# Mutational analysis of a minibinder against a tRNA-binding domain

The target is the tRNA-binding domain of methionine–tRNA ligase from Caldanaerobacter subterraneus subsp. tengcongensis.

Target sequence: DFSKVQLRVAEILEAEKVEGSDKLIKMKLKVGEEIRQIVGGIGKYYSPEELIGKKIIIVYNLQPRKLMGIESQGMLLAATNEGKMALLTVDKDIESGSKIS

Starting binder sequence: SNNSREAKRIMFEVLDEIERQARGDEDPEEAKRIINRMRRAVREGDREAFERNVAKLVDVADFATINLIILRLGPPLADDEFVEDVFQ

All structures and binding outcomes here are computed, and none has been confirmed by experiment.

## Variant 1

Mutating Asp59 to Tyr, Pro75 to His and Ala78 to Asp lowers the binder's predicted affinity. Tyr59 keeps the backbone hydrogen bond to target Lys23 and His75 still touches target Arg65, but residue 78 shifts from Arg65 to target Lys66. Binder Ile70 loses its backbone hydrogen bond to Arg65, which may contribute. The starting design remains the running best.

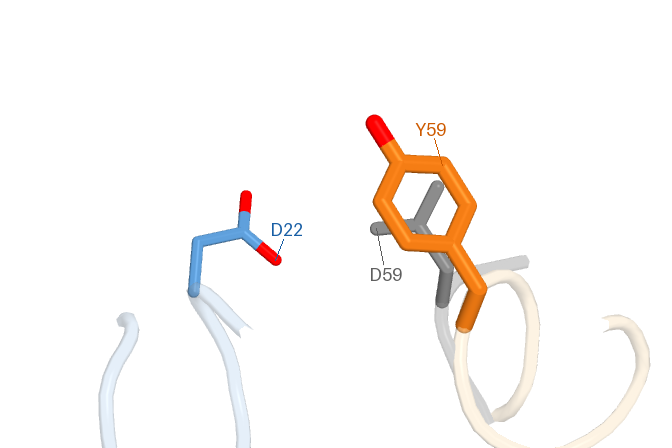
Binder Asp59 to Tyr, with the old side chain in gray, the new one in orange and target Asp22 in blue. Throughout, dashed lines are the polar contacts of just the one model drawn; a bond that most other predictions lack is treated as absent in the text.

## Variant 2

The binder is modified by Val54 to Ala and Leu71 to Trp, and its computed affinity falls. Trp71 adds target Leu62 to the leucine's contacts, but Ala54 no longer reaches target Leu67. The lost hydrophobic contact may outweigh the new one, or the large ring may fit poorly. Neither mutation is kept.

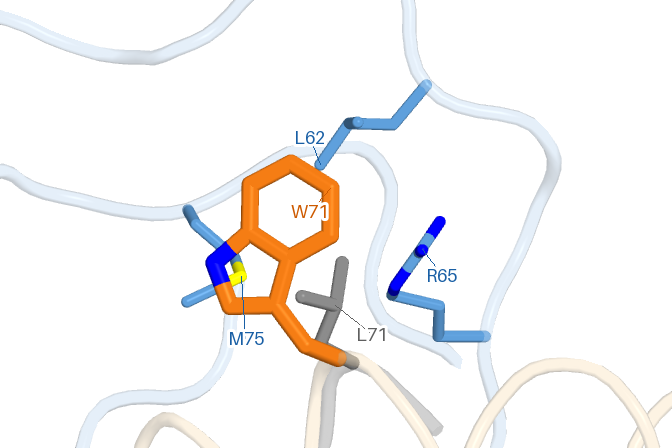
Binder Leu71 to Trp, with target Leu62, Arg65 and Met75.

## Variant 3

Introduced together, Phe63 to Ser, Ile70 to Trp and Pro75 to Trp are roughly neutral for predicted binding. Binder Phe63 lies against target Gly41, Leu76, Ala78, Thr80 and Met85, whereas serine reaches only Gly41. Binder Trp70 leaves target Met75 but gains Leu24, Val39, Leu67 and the target's own Ile70, and binder Trp75 forms a backbone hydrogen bond with target Lys66. Gains and losses plausibly cancel, and the running best is unchanged.

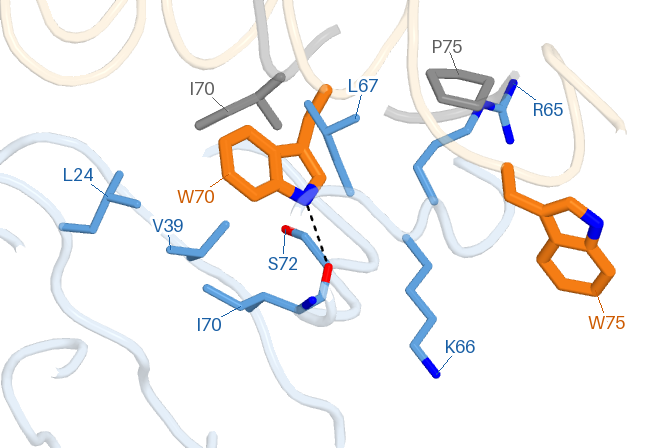
Binder Ile70 to Trp and Pro75 to Trp, with target Leu24, Val39, Lys66, Leu67 and Ile70.

## Variant 4

After Asp59 to Gln and Ala78 to Trp, the binder is predicted to hold the target more loosely than the running best does. Gln59 only grazes target Gly20, Lys23 and Met68, and the backbone bond to Lys23 passes to binder Val60. Trp78 loses the alanine's contact with target Arg65 and finds no stable partner. Either loss could matter, and both mutations are dropped.

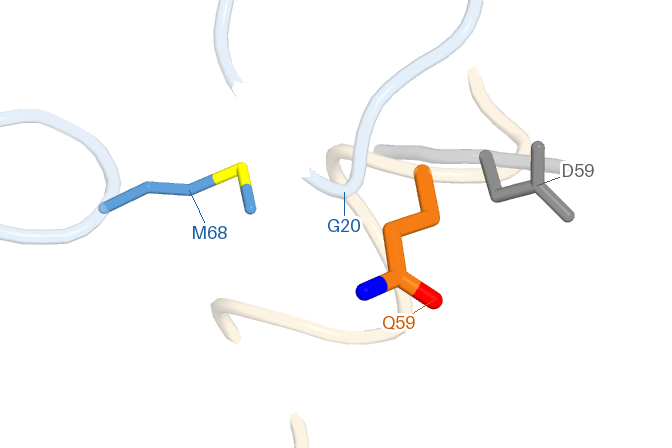
Binder Asp59 to Gln, with target Gly20 and Met68.

## Variant 5

Following Ala55 to Trp and Leu77 to Tyr, modelled binding is weaker. Trp55 touches target Met68, as alanine does. Where Leu77 only skims the target, Tyr77 lies along target Pro64, Arg65, Lys66 and Glu71 and hydrogen-bonds to the nearby backbone. However, binder Phe63 loses target Thr80 and Met85, suggesting that the new contacts come at the expense of existing ones. The variant is set aside.

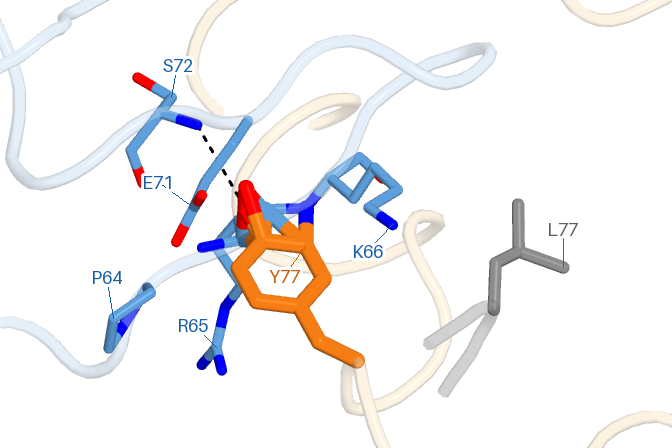
Binder Leu77 to Tyr, with the old binder overlaid on the new pose beside target Pro64, Arg65, Lys66, Glu71 and Ser72.

## Variant 6

The binder with Asp59 to Ile, Ala61 to Pro and Ile70 to Leu falls far short of the running best in predicted binding. It cannot be placed reliably on the target, so its new contacts are unknown. In the running best, binder residues 59 and 61 hydrogen-bond to target Lys23 through their backbones. Proline lacks an amide hydrogen and restricts the backbone, so it may disrupt this arrangement, although its effect is not isolated. The variant is discarded.

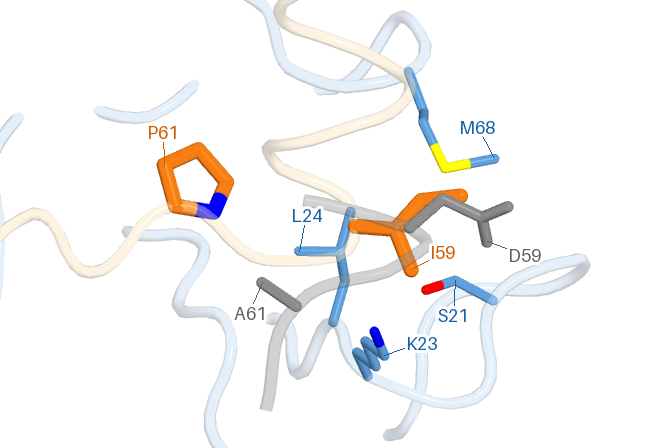
Binder Asp59 to Ile and Ala61 to Pro, with the old binder overlaid on the new pose beside target Ser21, Lys23, Leu24 and Met68.

## Variant 7

Mutating Ile70 to Leu and Leu71 to Phe raises the binder's predicted affinity. Both sit in its fourth helix. Leu70 gives up a backbone bond to target Arg65 but still touches Arg65 and Met75 and adds target Leu67. Phe71 retains its predecessor's backbone bond to Arg65 and contact with Met75. The pair may fit this largely nonpolar surface more closely, and both enter the running best.

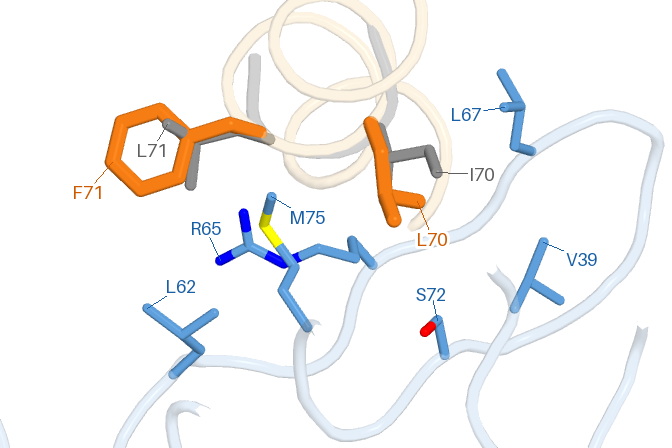
Binder Ile70 to Leu and Leu71 to Phe, with target Arg65, Leu67 and Met75.

## Variant 8

The binder is modified by Lys56 to Glu, and its computed affinity holds about steady. Neither side chain makes lasting contact with the target from this third-helix position, which probably explains why reversing the charge matters so little. Lys56 stays.

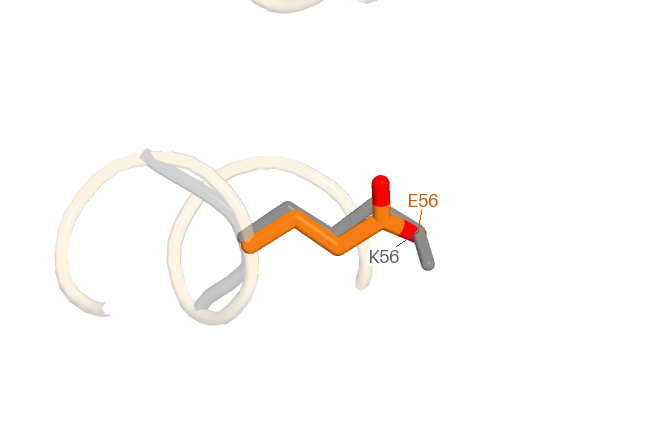
Binder Lys56 to Glu, with no target residue near enough to show.

## Variant 9

Introduced alone, Phe71 to Tyr is about neutral for predicted binding. Tyrosine preserves the backbone bond to target Arg65 and the contact with target Met75, while its hydroxyl gains no target partner. Binder Leu70 loses contact with those same residues at no evident net cost. Phe71 is retained.

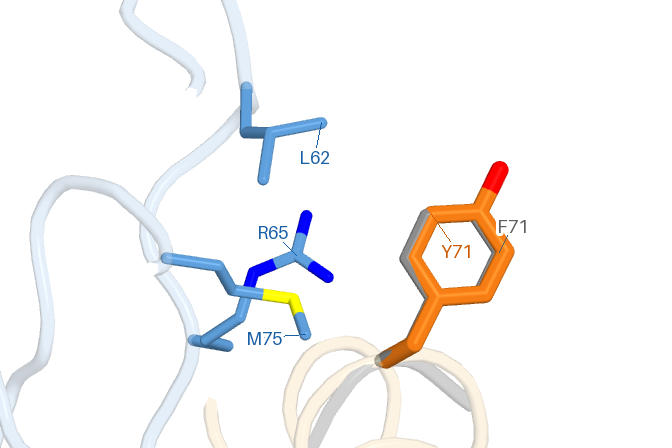
Binder Phe71 to Tyr, with target Leu62, Arg65 and Met75.

## Variant 10

After Pro75 to Glu, the binder is expected to hold the target more tightly than the running best does. Proline simply rests against target Arg65, whereas glutamate also forms a salt bridge with it, and binder Phe71 now leans on the same arginine. Charge pairing is the likely reason, though removing a proline may also steady the fourth helix. Glu75 is carried forward.

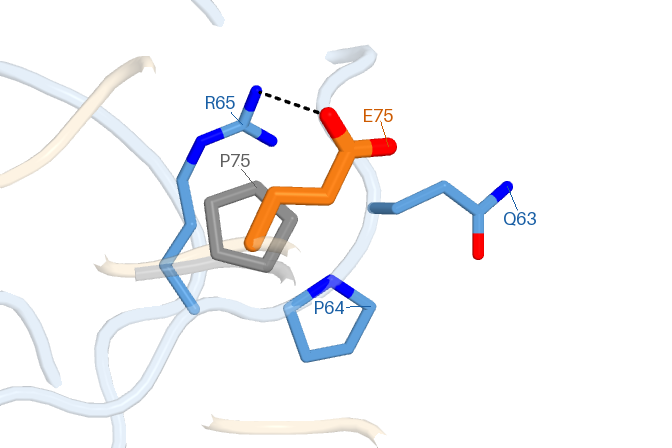
Binder Pro75 to Glu, with target Gln63, Pro64 and Arg65.

## Variant 11

Following Asp59 to Glu and Gly74 to Trp, modelled binding is much weaker. Glu59 adds hydrogen bonds to target Ser21 and the Asp22 backbone, although it nears that aspartate's negative charge. Trp74 loses glycine's backbone-to-backbone bond with target Lys66 and presses against target Arg65, Lys66, Leu67 and Ser72. Binder Leu70 parts from target Leu67 and Met75, suggesting that the ring props the helix away. The variant is not adopted.

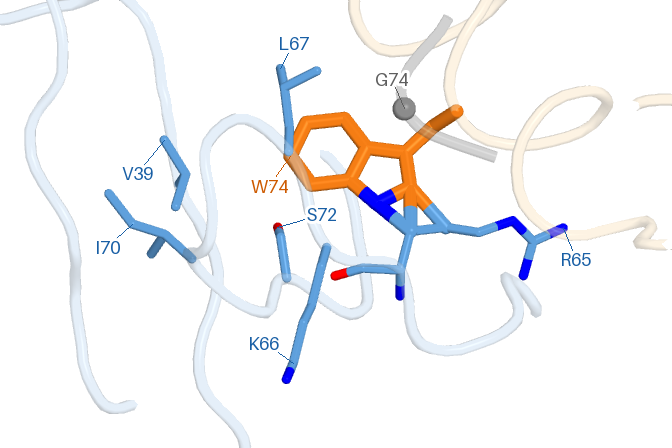
Binder Gly74 to Trp, with target Arg65, Lys66, Leu67 and Ser72.

## Variant 12

The binder with Asp59 to Glu, Ala61 to Ser and Ala64 to Glu is predicted to outbind the running best. Longer than aspartate, Glu59 again hydrogen-bonds to target Ser21 and the Asp22 backbone despite the nearby like charge. Ser61 keeps the loop's backbone bond to target Lys23, and Glu64 hydrogen-bonds to target Thr80 where alanine has no stable contact. The added polar bonds probably help, though no single mutation can be credited. All three are kept, and Trp74 now looks the likelier liability in variant 11.

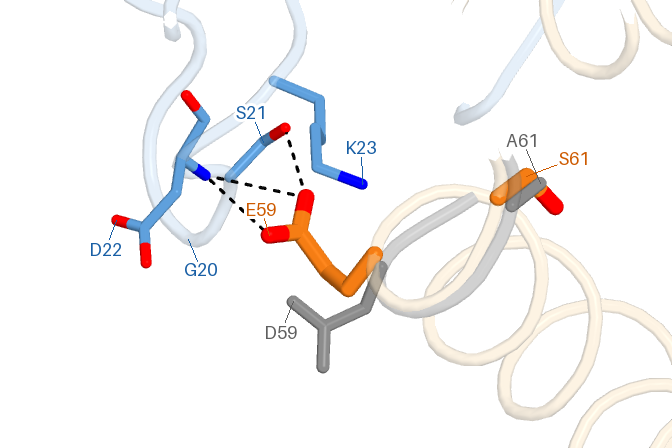
Binder Asp59 to Glu and Ala61 to Ser, with target Gly20, Ser21, Asp22 and Lys23.

## Variant 13

Mutating Leu70 to Tyr sharply lowers the binder's predicted affinity. In the running best, leucine sits against target Val39 and Met75. Tyrosine keeps Val39 but trades Met75 for target Leu67 and Ser72. Size alone is a doubtful explanation, since tryptophan is tolerated here alongside the other mutations of variant 3; tyrosine's shape or hydroxyl may suit the site poorly. Leu70 stays.

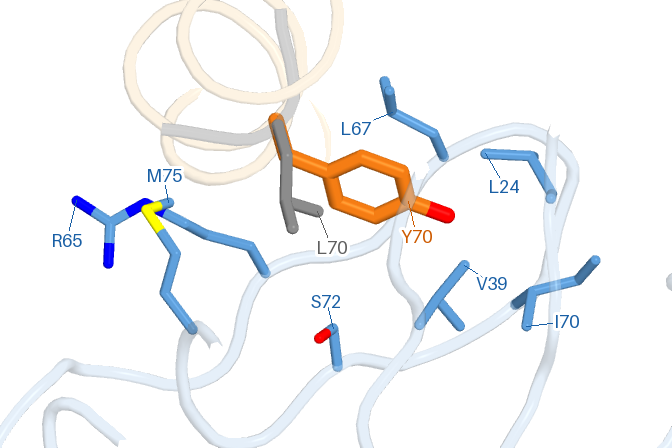
Binder Leu70 to Tyr, with target Val39, Leu67, Ser72 and Met75.

## Variant 14

The binder is modified by Val60 to Phe, Leu70 to Ile and Phe71 to Gln, and its computed affinity falls. Residue 60 still only brushes target Lys23. Binder Ile70 keeps target Val39 and Met75 but lacks leucine's backbone bond to target Arg65. Polar Gln71 loses the ring's contacts with Arg65 and Met75, and binder Asn67 also leaves Met75. Poorer coverage of this methionine is a plausible cause, and the running best stands.

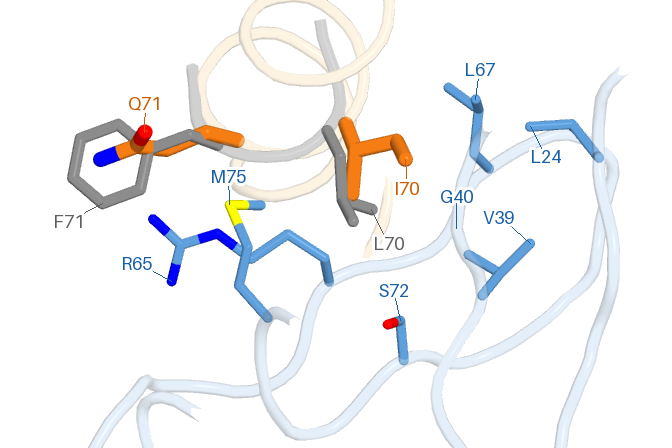
Binder Leu70 to Ile and Phe71 to Gln, with target Val39, Arg65 and Met75.

## Variant 15

Introduced into the binder, Val60 to Ala is essentially neutral for predicted binding. Both side chains make only glancing contact with target Lys23, so the position appears peripheral. Binder Leu70 loses its backbone bond to target Arg65 without clear penalty. Val60 is retained.

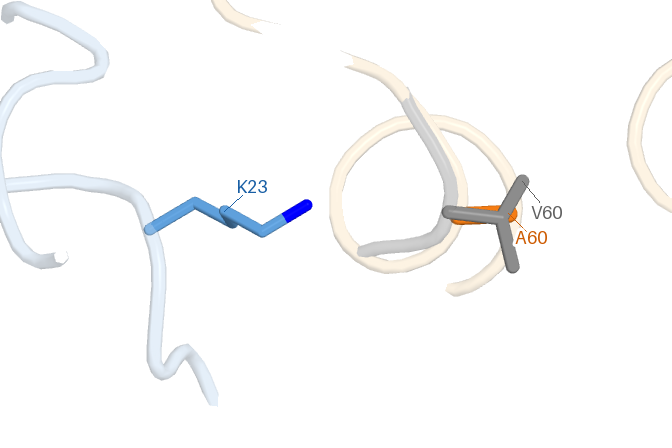
Binder Val60 to Ala, with target Lys23.

## Variant 16

After Asn67 to Ile, Phe71 to Trp and Gly74 to Gln, the binder is predicted to hold the target far more loosely than the running best does. Ile67 loses asparagine's contact with target Met75, and the ring at 71 exchanges target Arg65 for Leu62. Gln74 keeps the backbone bond with target Lys66 and adds a hydrogen bond to Arg65, yet binder Phe63 loses target Leu76 and binder Glu64 loses its bond to target Thr80. The helix may be displaced, but the cause is not isolated. None of these mutations is kept.

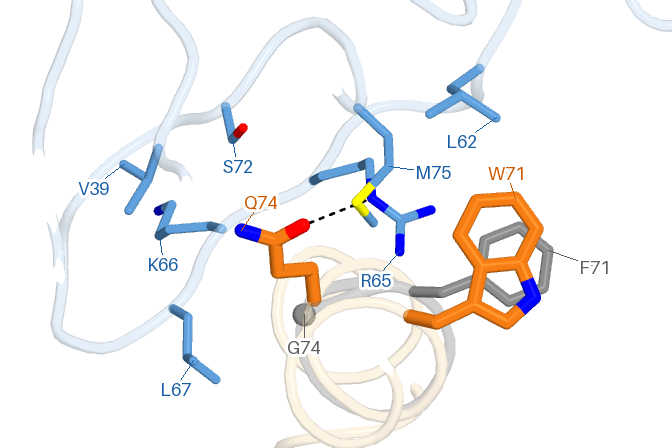
Binder Gly74 to Gln and Phe71 to Trp, with target Leu62, Arg65, Lys66 and Met75.

## Variant 17

Following Gly74 to Tyr, the binder is expected to bind much more weakly. Tyrosine touches target Arg65, Leu67 and Ser72 but forfeits the backbone bond with target Lys66. Farther away, binder Phe63 loses target Leu76 and binder Ile66 loses target Gly41, as in variant 16. Because Gln74 preserves the backbone bond in that variant, crowding fits all the substitutions here better than loss of the bond alone. Gly74 stays.

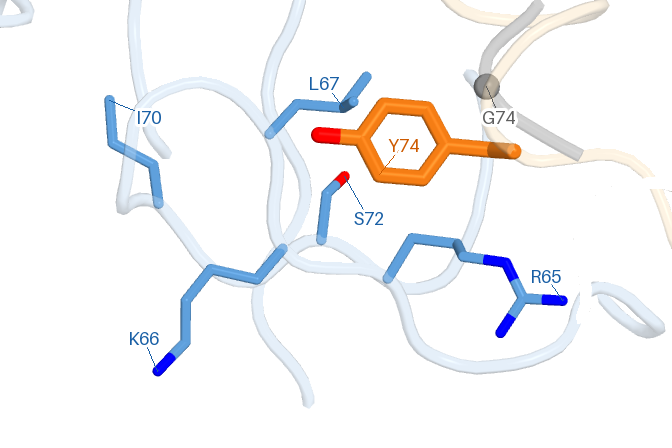
Binder Gly74 to Tyr, with the old binder overlaid on the new pose beside target Arg65, Lys66, Leu67 and Ser72.

## Final design and target preferences

The best design is variant 12, which carries Asp59 to Glu, Ala61 to Ser, Ala64 to Glu, Ile70 to Leu, Leu71 to Phe and Pro75 to Glu. It is predicted to bind far better than the starting design, with a confidently modelled interface.

Final binder sequence: SNNSREAKRIMFEVLDEIERQARGDEDPEEAKRIINRMRRAVREGDREAFERNVAKLVEVSDFETINLILFRLGEPLADDEFVEDVFQ

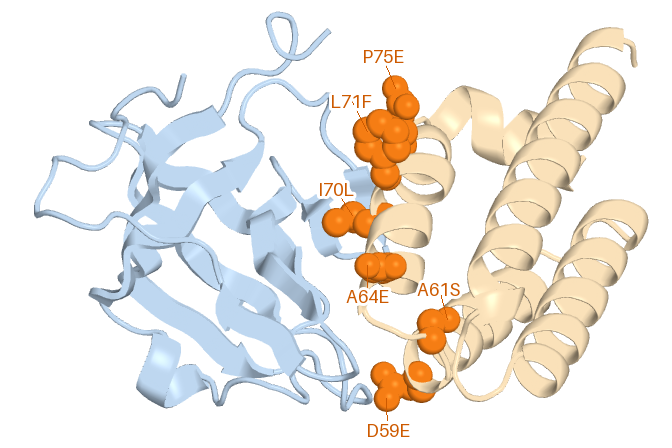
The final complex, with the target in pale blue, the binder in pale orange and side chains that differ from the start as orange spheres.

The predictions favor a binder whose fourth helix lies close against the target strand from Arg65 to Leu67. Glycine at binder position 74 appears to allow that approach, and glutamate at 75 pairs with target Arg65. Leucine at binder position 70 and phenylalanine or tyrosine at 71 suit the nonpolar surface around target Met75. Binder Phe63 covers a broad patch including target Leu76 and Met85, though its contribution is never tested alone, while binder Val54, Ala55 and Val58 supply small nonpolar contacts. Binder Glu59, Ser61 and Glu64 are favored as a group, bonding to the target's Ser21 to Lys23 loop and Thr80. Binder positions 56 and 60 seem tolerant of change.

The predictions most clearly disfavor bulk at binder position 74 and tyrosine at 70. Proline at 61 and glutamine or tryptophan at 71 are suspect, but appear only alongside other mutations. Large side chains that add local contacts while disturbing established ones generally bring no predicted gain against this target.